# Swapping side chains on a minibinder against a SLAP domain-containing protein

The target is a SLAP domain-containing protein from Virgibacillus.

Target sequence: MKQKLQFEPAWDKTISKRDRREIEQTFDSLISLPKSGIHFSLLRQAKNYQNSLLLTVLIHNRNSEPFVFDNPVLQYRMDDLIFARHAFVFSYTIPKKTSLPWTFIFPAGTYTEQATRLQGKLEIAARLA

Starting binder sequence: MIKVEFTYKGKTKVADLDDEDFYEFFEDGMLVRFAKNELKDGVDEVEIEDEDGDILTAKKIKQ

In silico complex, binder last:
């Protein structure tokens, strides 16, 4: 089954033609990702005046089954170092073999400034007790 | 109907908060999307810094 790029209705109405082209190009690069699992491709990062880190990504479900996000902990890692980590209030089911854009917000104090300058990896982390 | 003044990289545009077409006006519609989401969440004024250090500002215009 072929990977599908999907936009939620609100996204489809609020992105420019230039943004859509960039998202589609990033989607086409998915062949460099592992052929299973959940992966993230970075599209944009920004900071607001409260110093929250705003990350827009493509979420890739490369599995042959739907994946259920249920308040995940996400982390930004390079090698063995963690530069950002936050538990998100986020519940969503991503269909099998589907990629879609999503925005995550890391509040101040959950990321280091190196996270904004490094080519690391966003991933789902194990939940801690 | 909420009017918003957006400013980014020396360009300024006044648009309705729900206007879909002004994303083409700015280089980075995803950055504009960040600002709109905060404005819809009840914030009256937003400041977003991009990766290069340039600032997008967005302010609701009240009557």
């Amino acid at each position: 089954m072929k990977q599908k790029l999907q936009f939620e209705p609100a996204w489809d109405k609020t992105i420019s033609k230039r943004d859509r082209r960039e998202i589609e190009q990033t989607f086409d690069s998915l062949i460099s990702l592992p052929k299973s699992g959940i992966h993230f491709s970075l599209l944009r990062q920004a900071k607001n005046y409260q110093n929250s880190l705003l990350l827009t990504v493509l979420i890739h479900n490369r599995n042959s089954e739907p994946f259920v996000f249920d308040n995940p902990v996400l982390q930004y890692r390079m090698d063995d170092l963690i530069f950002a980590r936050h538990a998100f209030v986020f519940s969503y089911t991503i269909p099998k073999k589907t990629s879609l854009p999503w925005t995550f917000i890391f509040p101040a104090g959950t990321y280091t400034e190196q996270a904004t300058r490094l080519q690391g990896k966003l991933e789902i982390a194990a939940r801690l007790a | 109907m909420i009017k918003v003044e957006f400013t980014y990289k020396g360009k300024t545009k006044v648009a309705d908060l729900d206007d879909e077409d002004f994303y083409e006006f700015f280089e980075d519609g995803m950055l504009v999307r960040f600002a709109k989401n905060e404005l819809k969440d009840g914030v009256d004024e937003v400041e977003i810094e991009d990766e290069d250090g340039d600032i997008l500002t967005a302010k609701k215009i009240k009557q």

All structures and binding outcomes here come from computational prediction, and none is an experimental measurement.

## Step 1: F34->K

F34->K is predicted to weaken binding greatly relative to the starting design, which remains the template, the best design so far. F34, in the binder's second helix, rests against the target's strand residues A46, L54, T56 and T103. With lysine, the model cannot place the binder reliably. A flexible, charged chain is probably a poor substitute for a ring on this largely nonpolar patch.

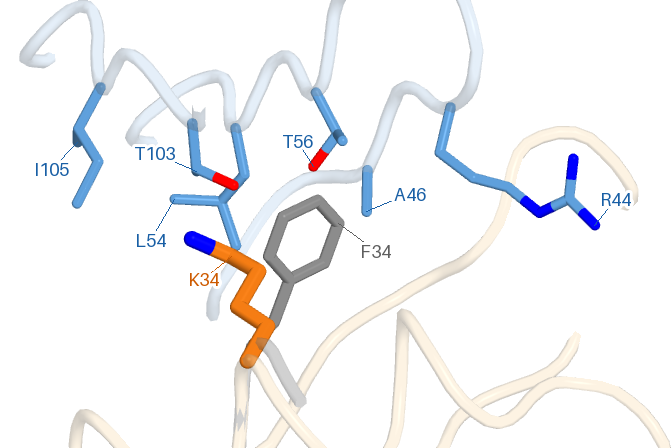
F34->K laid onto the earlier design's pose near target A46, L54, T56 and T103, with the old side chain gray, the new one orange and target residues blue. These views use one predicted model apiece and draw its polar contacts as dashes; the description keeps to bonds found in a majority of the models.

## Step 2: E38->L

This swap is also predicted to weaken binding sharply and is dropped. E38, further along the same helix, hydrogen-bonds to the target's N48. Leucine's side chain cannot make that bond, which may be why no dependable binding arrangement emerges.

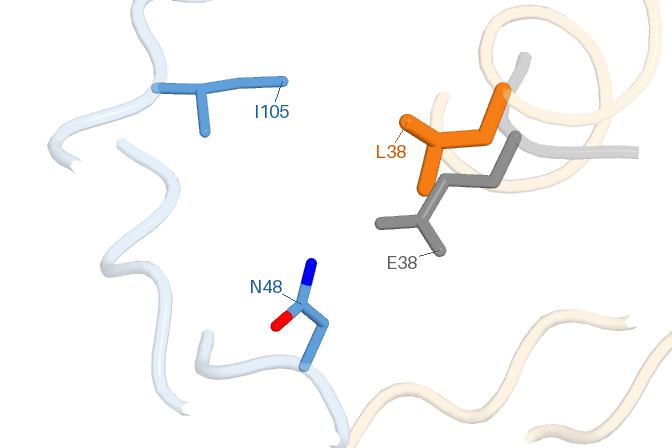
E38->L beside target N48 and I105.

## Step 3: E27->D

E27->D is predicted to strengthen binding and enters the template. In the loop between the binder's helices, E27 forms a salt bridge with the target's R18. Aspartate instead lies against R18 and hydrogen-bonds to it through the binder's backbone, while the binder's E38 gains contact with target N48. The shorter side chain may let the loop nestle closer while keeping a negative charge near the arginine.

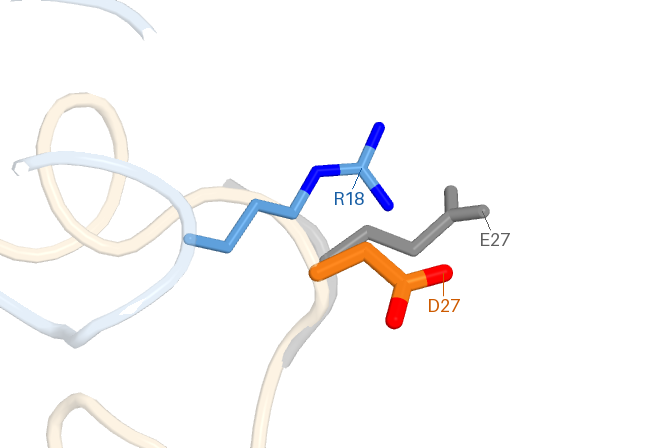
E27->D beside target R18.

## Step 4: F34->Y

Predicted binding is essentially unchanged by F34->Y, so the template keeps phenylalanine. Tyrosine retains the target's L54 but trades R44, A46 and T103 for I105 and N48, hydrogen-bonding to the latter. The binder's E38 and I48 lose their hold on N48, while its D27 gains hydrogen bonds to target S16 and the R18 backbone. Gains and losses appear to cancel.

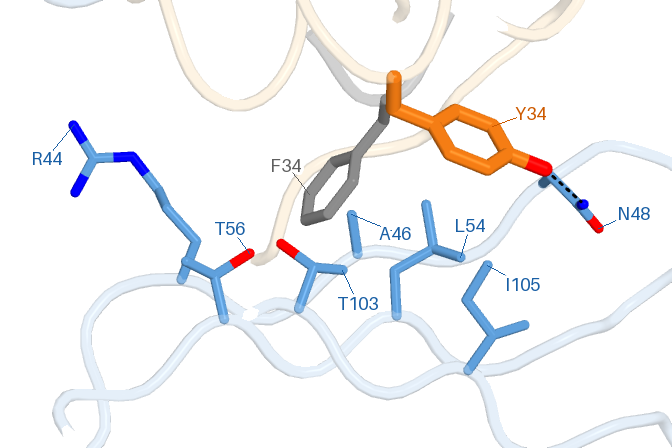
F34->Y among target R44, A46, N48, L54, T103 and I105.

## Step 5: M30->H

A large predicted weakening of binding rules out M30->H. M30, early in the binder's second helix, fits against the target's D19, I23 and R44, and its backbone hydrogen-bonds to D19. The histidine variant has no trustworthy placement. A rigid, polar ring probably cannot follow the space that flexible methionine fills.

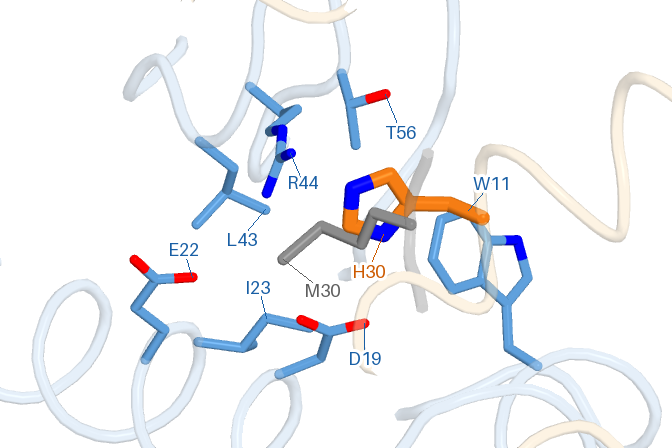
M30->H near target D19, I23 and R44.

## Step 6: E38->A

Alanine here is predicted to weaken binding and is not kept. It gives up both glutamate's hydrogen bond and its close contact with target N48, presumably being too short to reach. New contacts from binder R33 to the target's A10 backbone, and from binder V46 to target Y49, do not compensate.

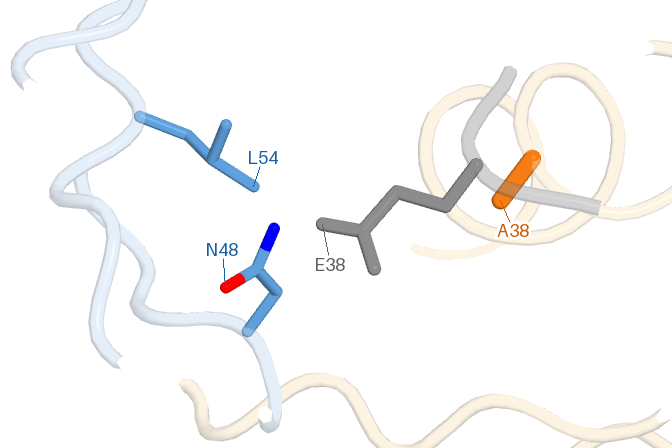
E38->A near target N48 and L54.

## Step 7: E24->Y

E24->Y is predicted to weaken binding severely, so the template stands. E24, in the binder's first helix, touches the target's S16 and hydrogen-bonds to the backbone of K17. With tyrosine, the binder's position becomes uncertain. A carboxylate is well suited to accepting a backbone hydrogen bond, and a bulky ring probably cannot reproduce the geometry.

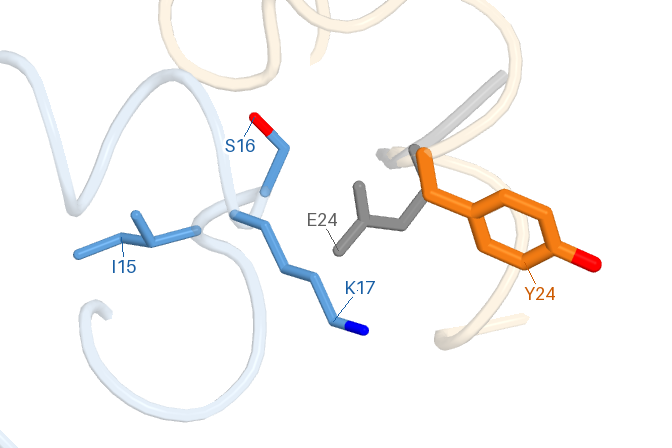
E24->Y beside target I15, S16 and K17.

## Step 8: R33->S

The prediction for R33->S is weaker binding, and arginine stays. From the binder's second helix, R33 lies against the target's W11 and hydrogen-bonds to T14. Serine is likely too short to do either job, and the model finds no convincing complex.

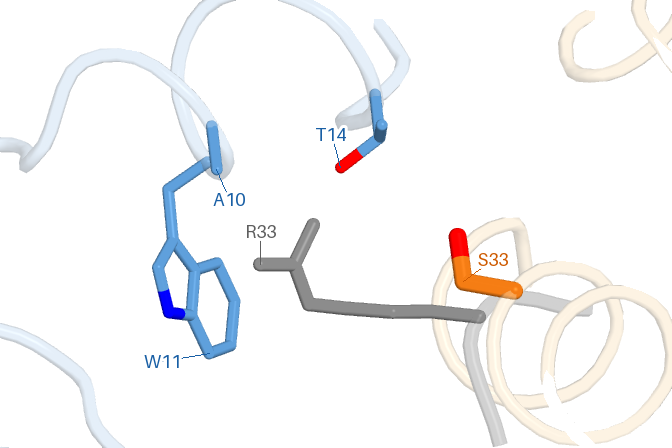
R33->S near target A10, W11 and T14.

## Step 9: F34->H

F34->H is predicted to weaken binding and is discarded. Of phenylalanine's target partners R44, A46, L54 and T103, histidine keeps only L54. The binder's E38 and I48 also pack less well against target N48. Together with the lysine and tyrosine results, this suggests the site wants a large, mostly nonpolar ring.

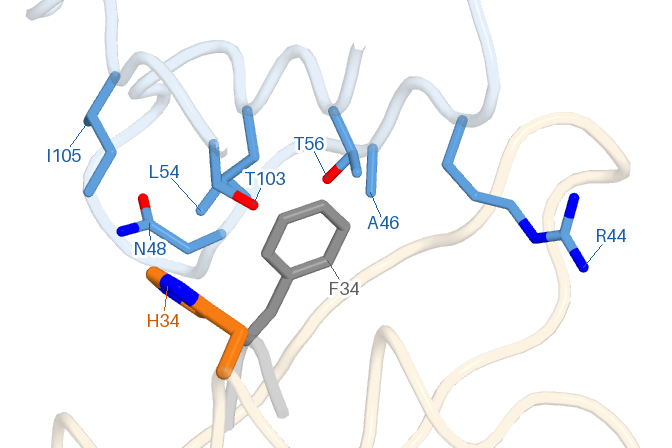
F34->H among target R44, A46, L54 and T103.

## Step 10: R33->Q

Glutamine is predicted to weaken binding greatly, and the template again keeps R33. No reliable complex is modelled to compare with arginine's contacts to target W11 and T14. Glutamine is longer than serine and can donate hydrogen bonds, so arginine's full reach or its flat, charged tip, a good partner for tryptophan, may be what matters.

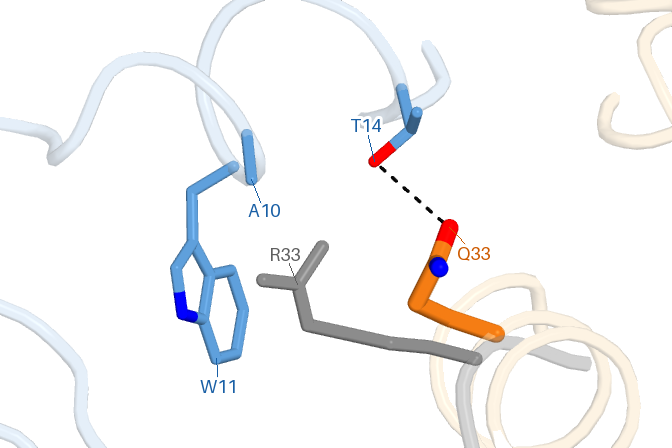
R33->Q near target A10, W11 and T14.

## Step 11: E20->S

E20->S is predicted to strengthen binding and joins D27 in the template. E20, in the binder's first helix, leans on the target's loop residue K13, whereas serine only grazes it. The binder's M30 also loses contact with target I23. These losses do not explain the gain, though they suggest that close contact with K13 is dispensable.

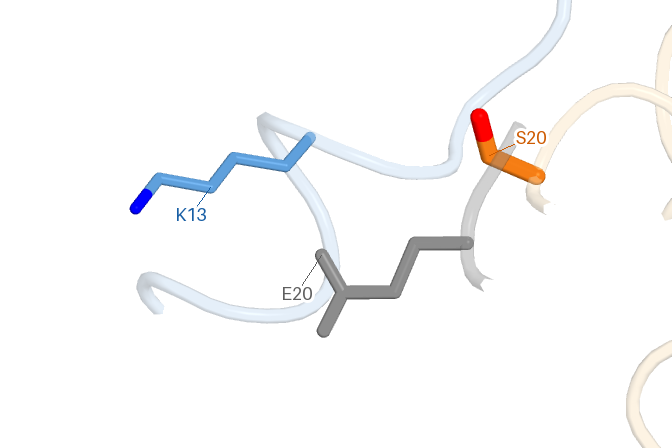
E20->S beside target K13.

## Step 12: E47->I

Binding is predicted to weaken greatly with E47->I, which is left out. E47, in the binder's third strand, makes a backbone-to-backbone hydrogen bond with target Y49. Isoleucine keeps it and adds contact with the tyrosine. Elsewhere, binder M30, F34 and E51 gain interactions with target I23, I105 and Q45, respectively. However, F34 leaves target R44 and A46, and binder R33 loses its bond to the target's T14 backbone. The local gain may come at the cost of shifting the second helix.

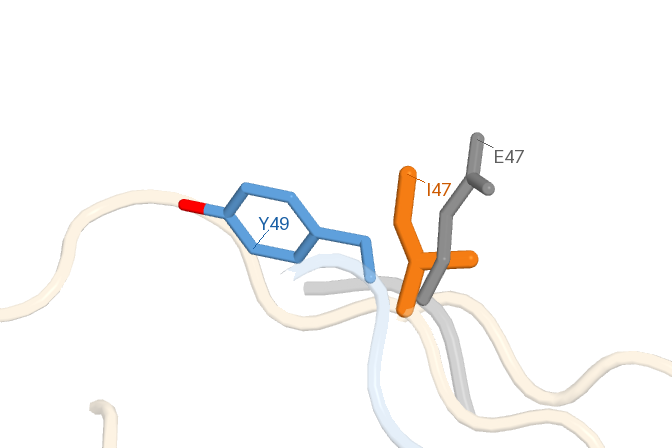
E47->I beside target Y49.

## Step 13: N37->Q

Though chemically conservative, N37->Q is predicted to weaken binding sharply and is not adopted. Neither side chain at this second-helix position touches the target consistently. As in the previous step, binder M30 regains target I23 and binder R33 loses its bond to the target's T14 backbone. That hints at an indirect effect but hardly explains its size.

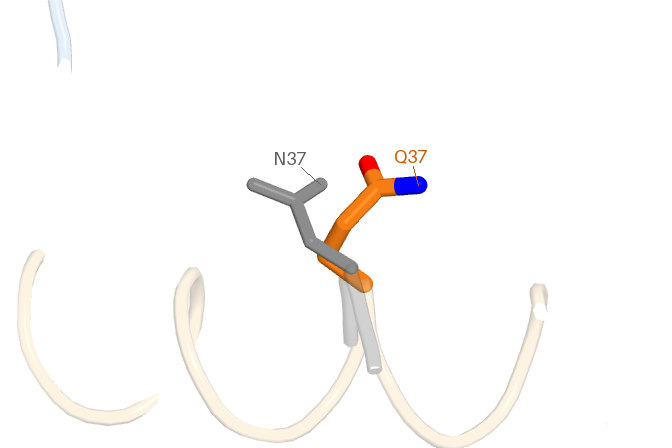
N37->Q, with no target residue close enough to draw.

## Step 14: I2->T

I2->T leaves predicted binding about where it was, and the template keeps isoleucine. This position, in the binder's first strand, has no lasting contact with the target before or after the swap, consistent with the neutral result.

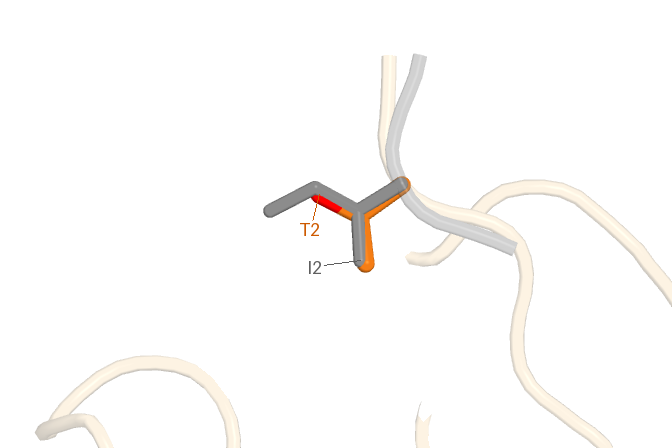
I2->T, with no target residue close enough to draw.

## Step 15: K36->I

K36->I is predicted to strengthen binding and is carried into the template. Neither residue engages the target consistently, but F34, on the same binder helix, gains contact with target L55. Isoleucine may help seat that helix, although the contacts do not establish a mechanism.

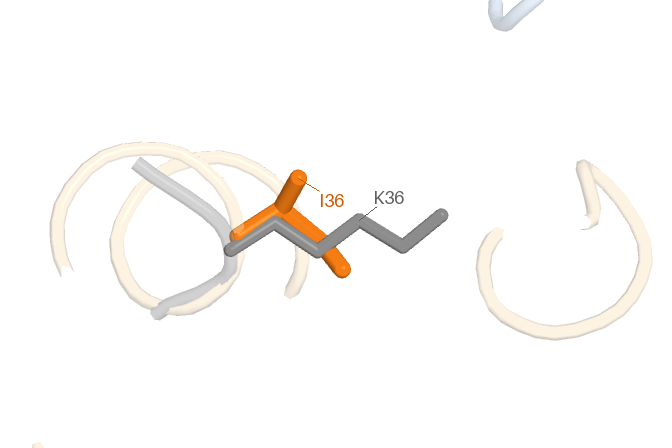
K36->I, with no target residue close enough to draw.

## Step 16: E38->S

With E38->S, binding is predicted to weaken, so glutamate stays. Serine loses both the hydrogen bond and the packing against target N48. Leucine, alanine and serine all fall short here, suggesting that the position needs length and a polar tip together.

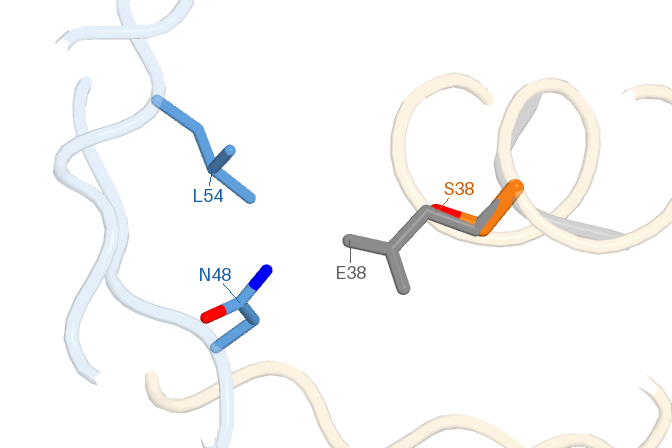
E38->S near target N48 and L54.

## What this target wants from a binder

The best design carries E20->S/E27->D/K36->I. It is predicted to bind much more strongly than the starting design, with a confidently modelled interface.

Final binder sequence: MIKVEFTYKGKTKVADLDDSDFYEFFDDGMLVRFAINELKDGVDEVEIEDEDGDILTAKKIKQ

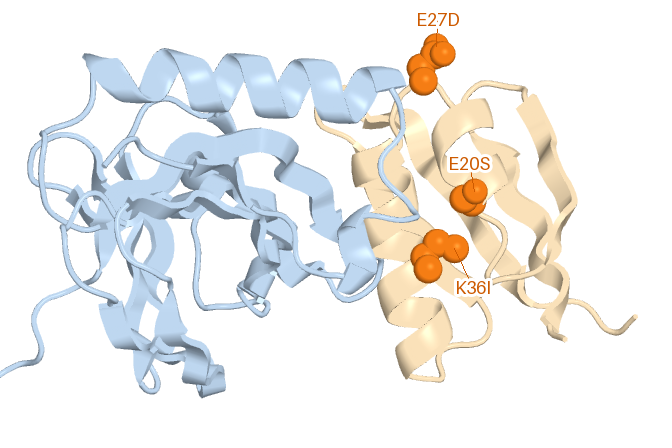
The whole final complex, with the target pale blue, the binder pale orange and side chains that differ from the start as orange spheres.

The predictions favor an interface built around the binder's second helix. Position 34 needs a large aromatic ring over the target's A46, L54 and their neighbors, with phenylalanine and tyrosine about equal. Position 30 suits flexible methionine beside target D19 and R44, position 33 arginine against target W11 and T14, and position 38 glutamate reaching target N48.

Around that helix, they favor binder E24 at the target's K17 backbone and the shorter acid D27 at target R18, where the final model shows both a backbone hydrogen bond and a salt bridge. Serine at binder position 20 and isoleucine at 36 help for less certain reasons. The final model also retains a salt bridge from binder D28 to target R44, and backbone pairing of binder E47 and E49 with target Y49 and K47, though no swap isolates their value.

The predictions argue against lysine or histidine at binder position 34, histidine at 30, tyrosine at 24, and shorter or nonpolar replacements at 33 and 38. They also disfavor isoleucine at 47 and glutamine at 37: neither an added contact nor a conservative swap guarantees that the rest of the interface stays in place.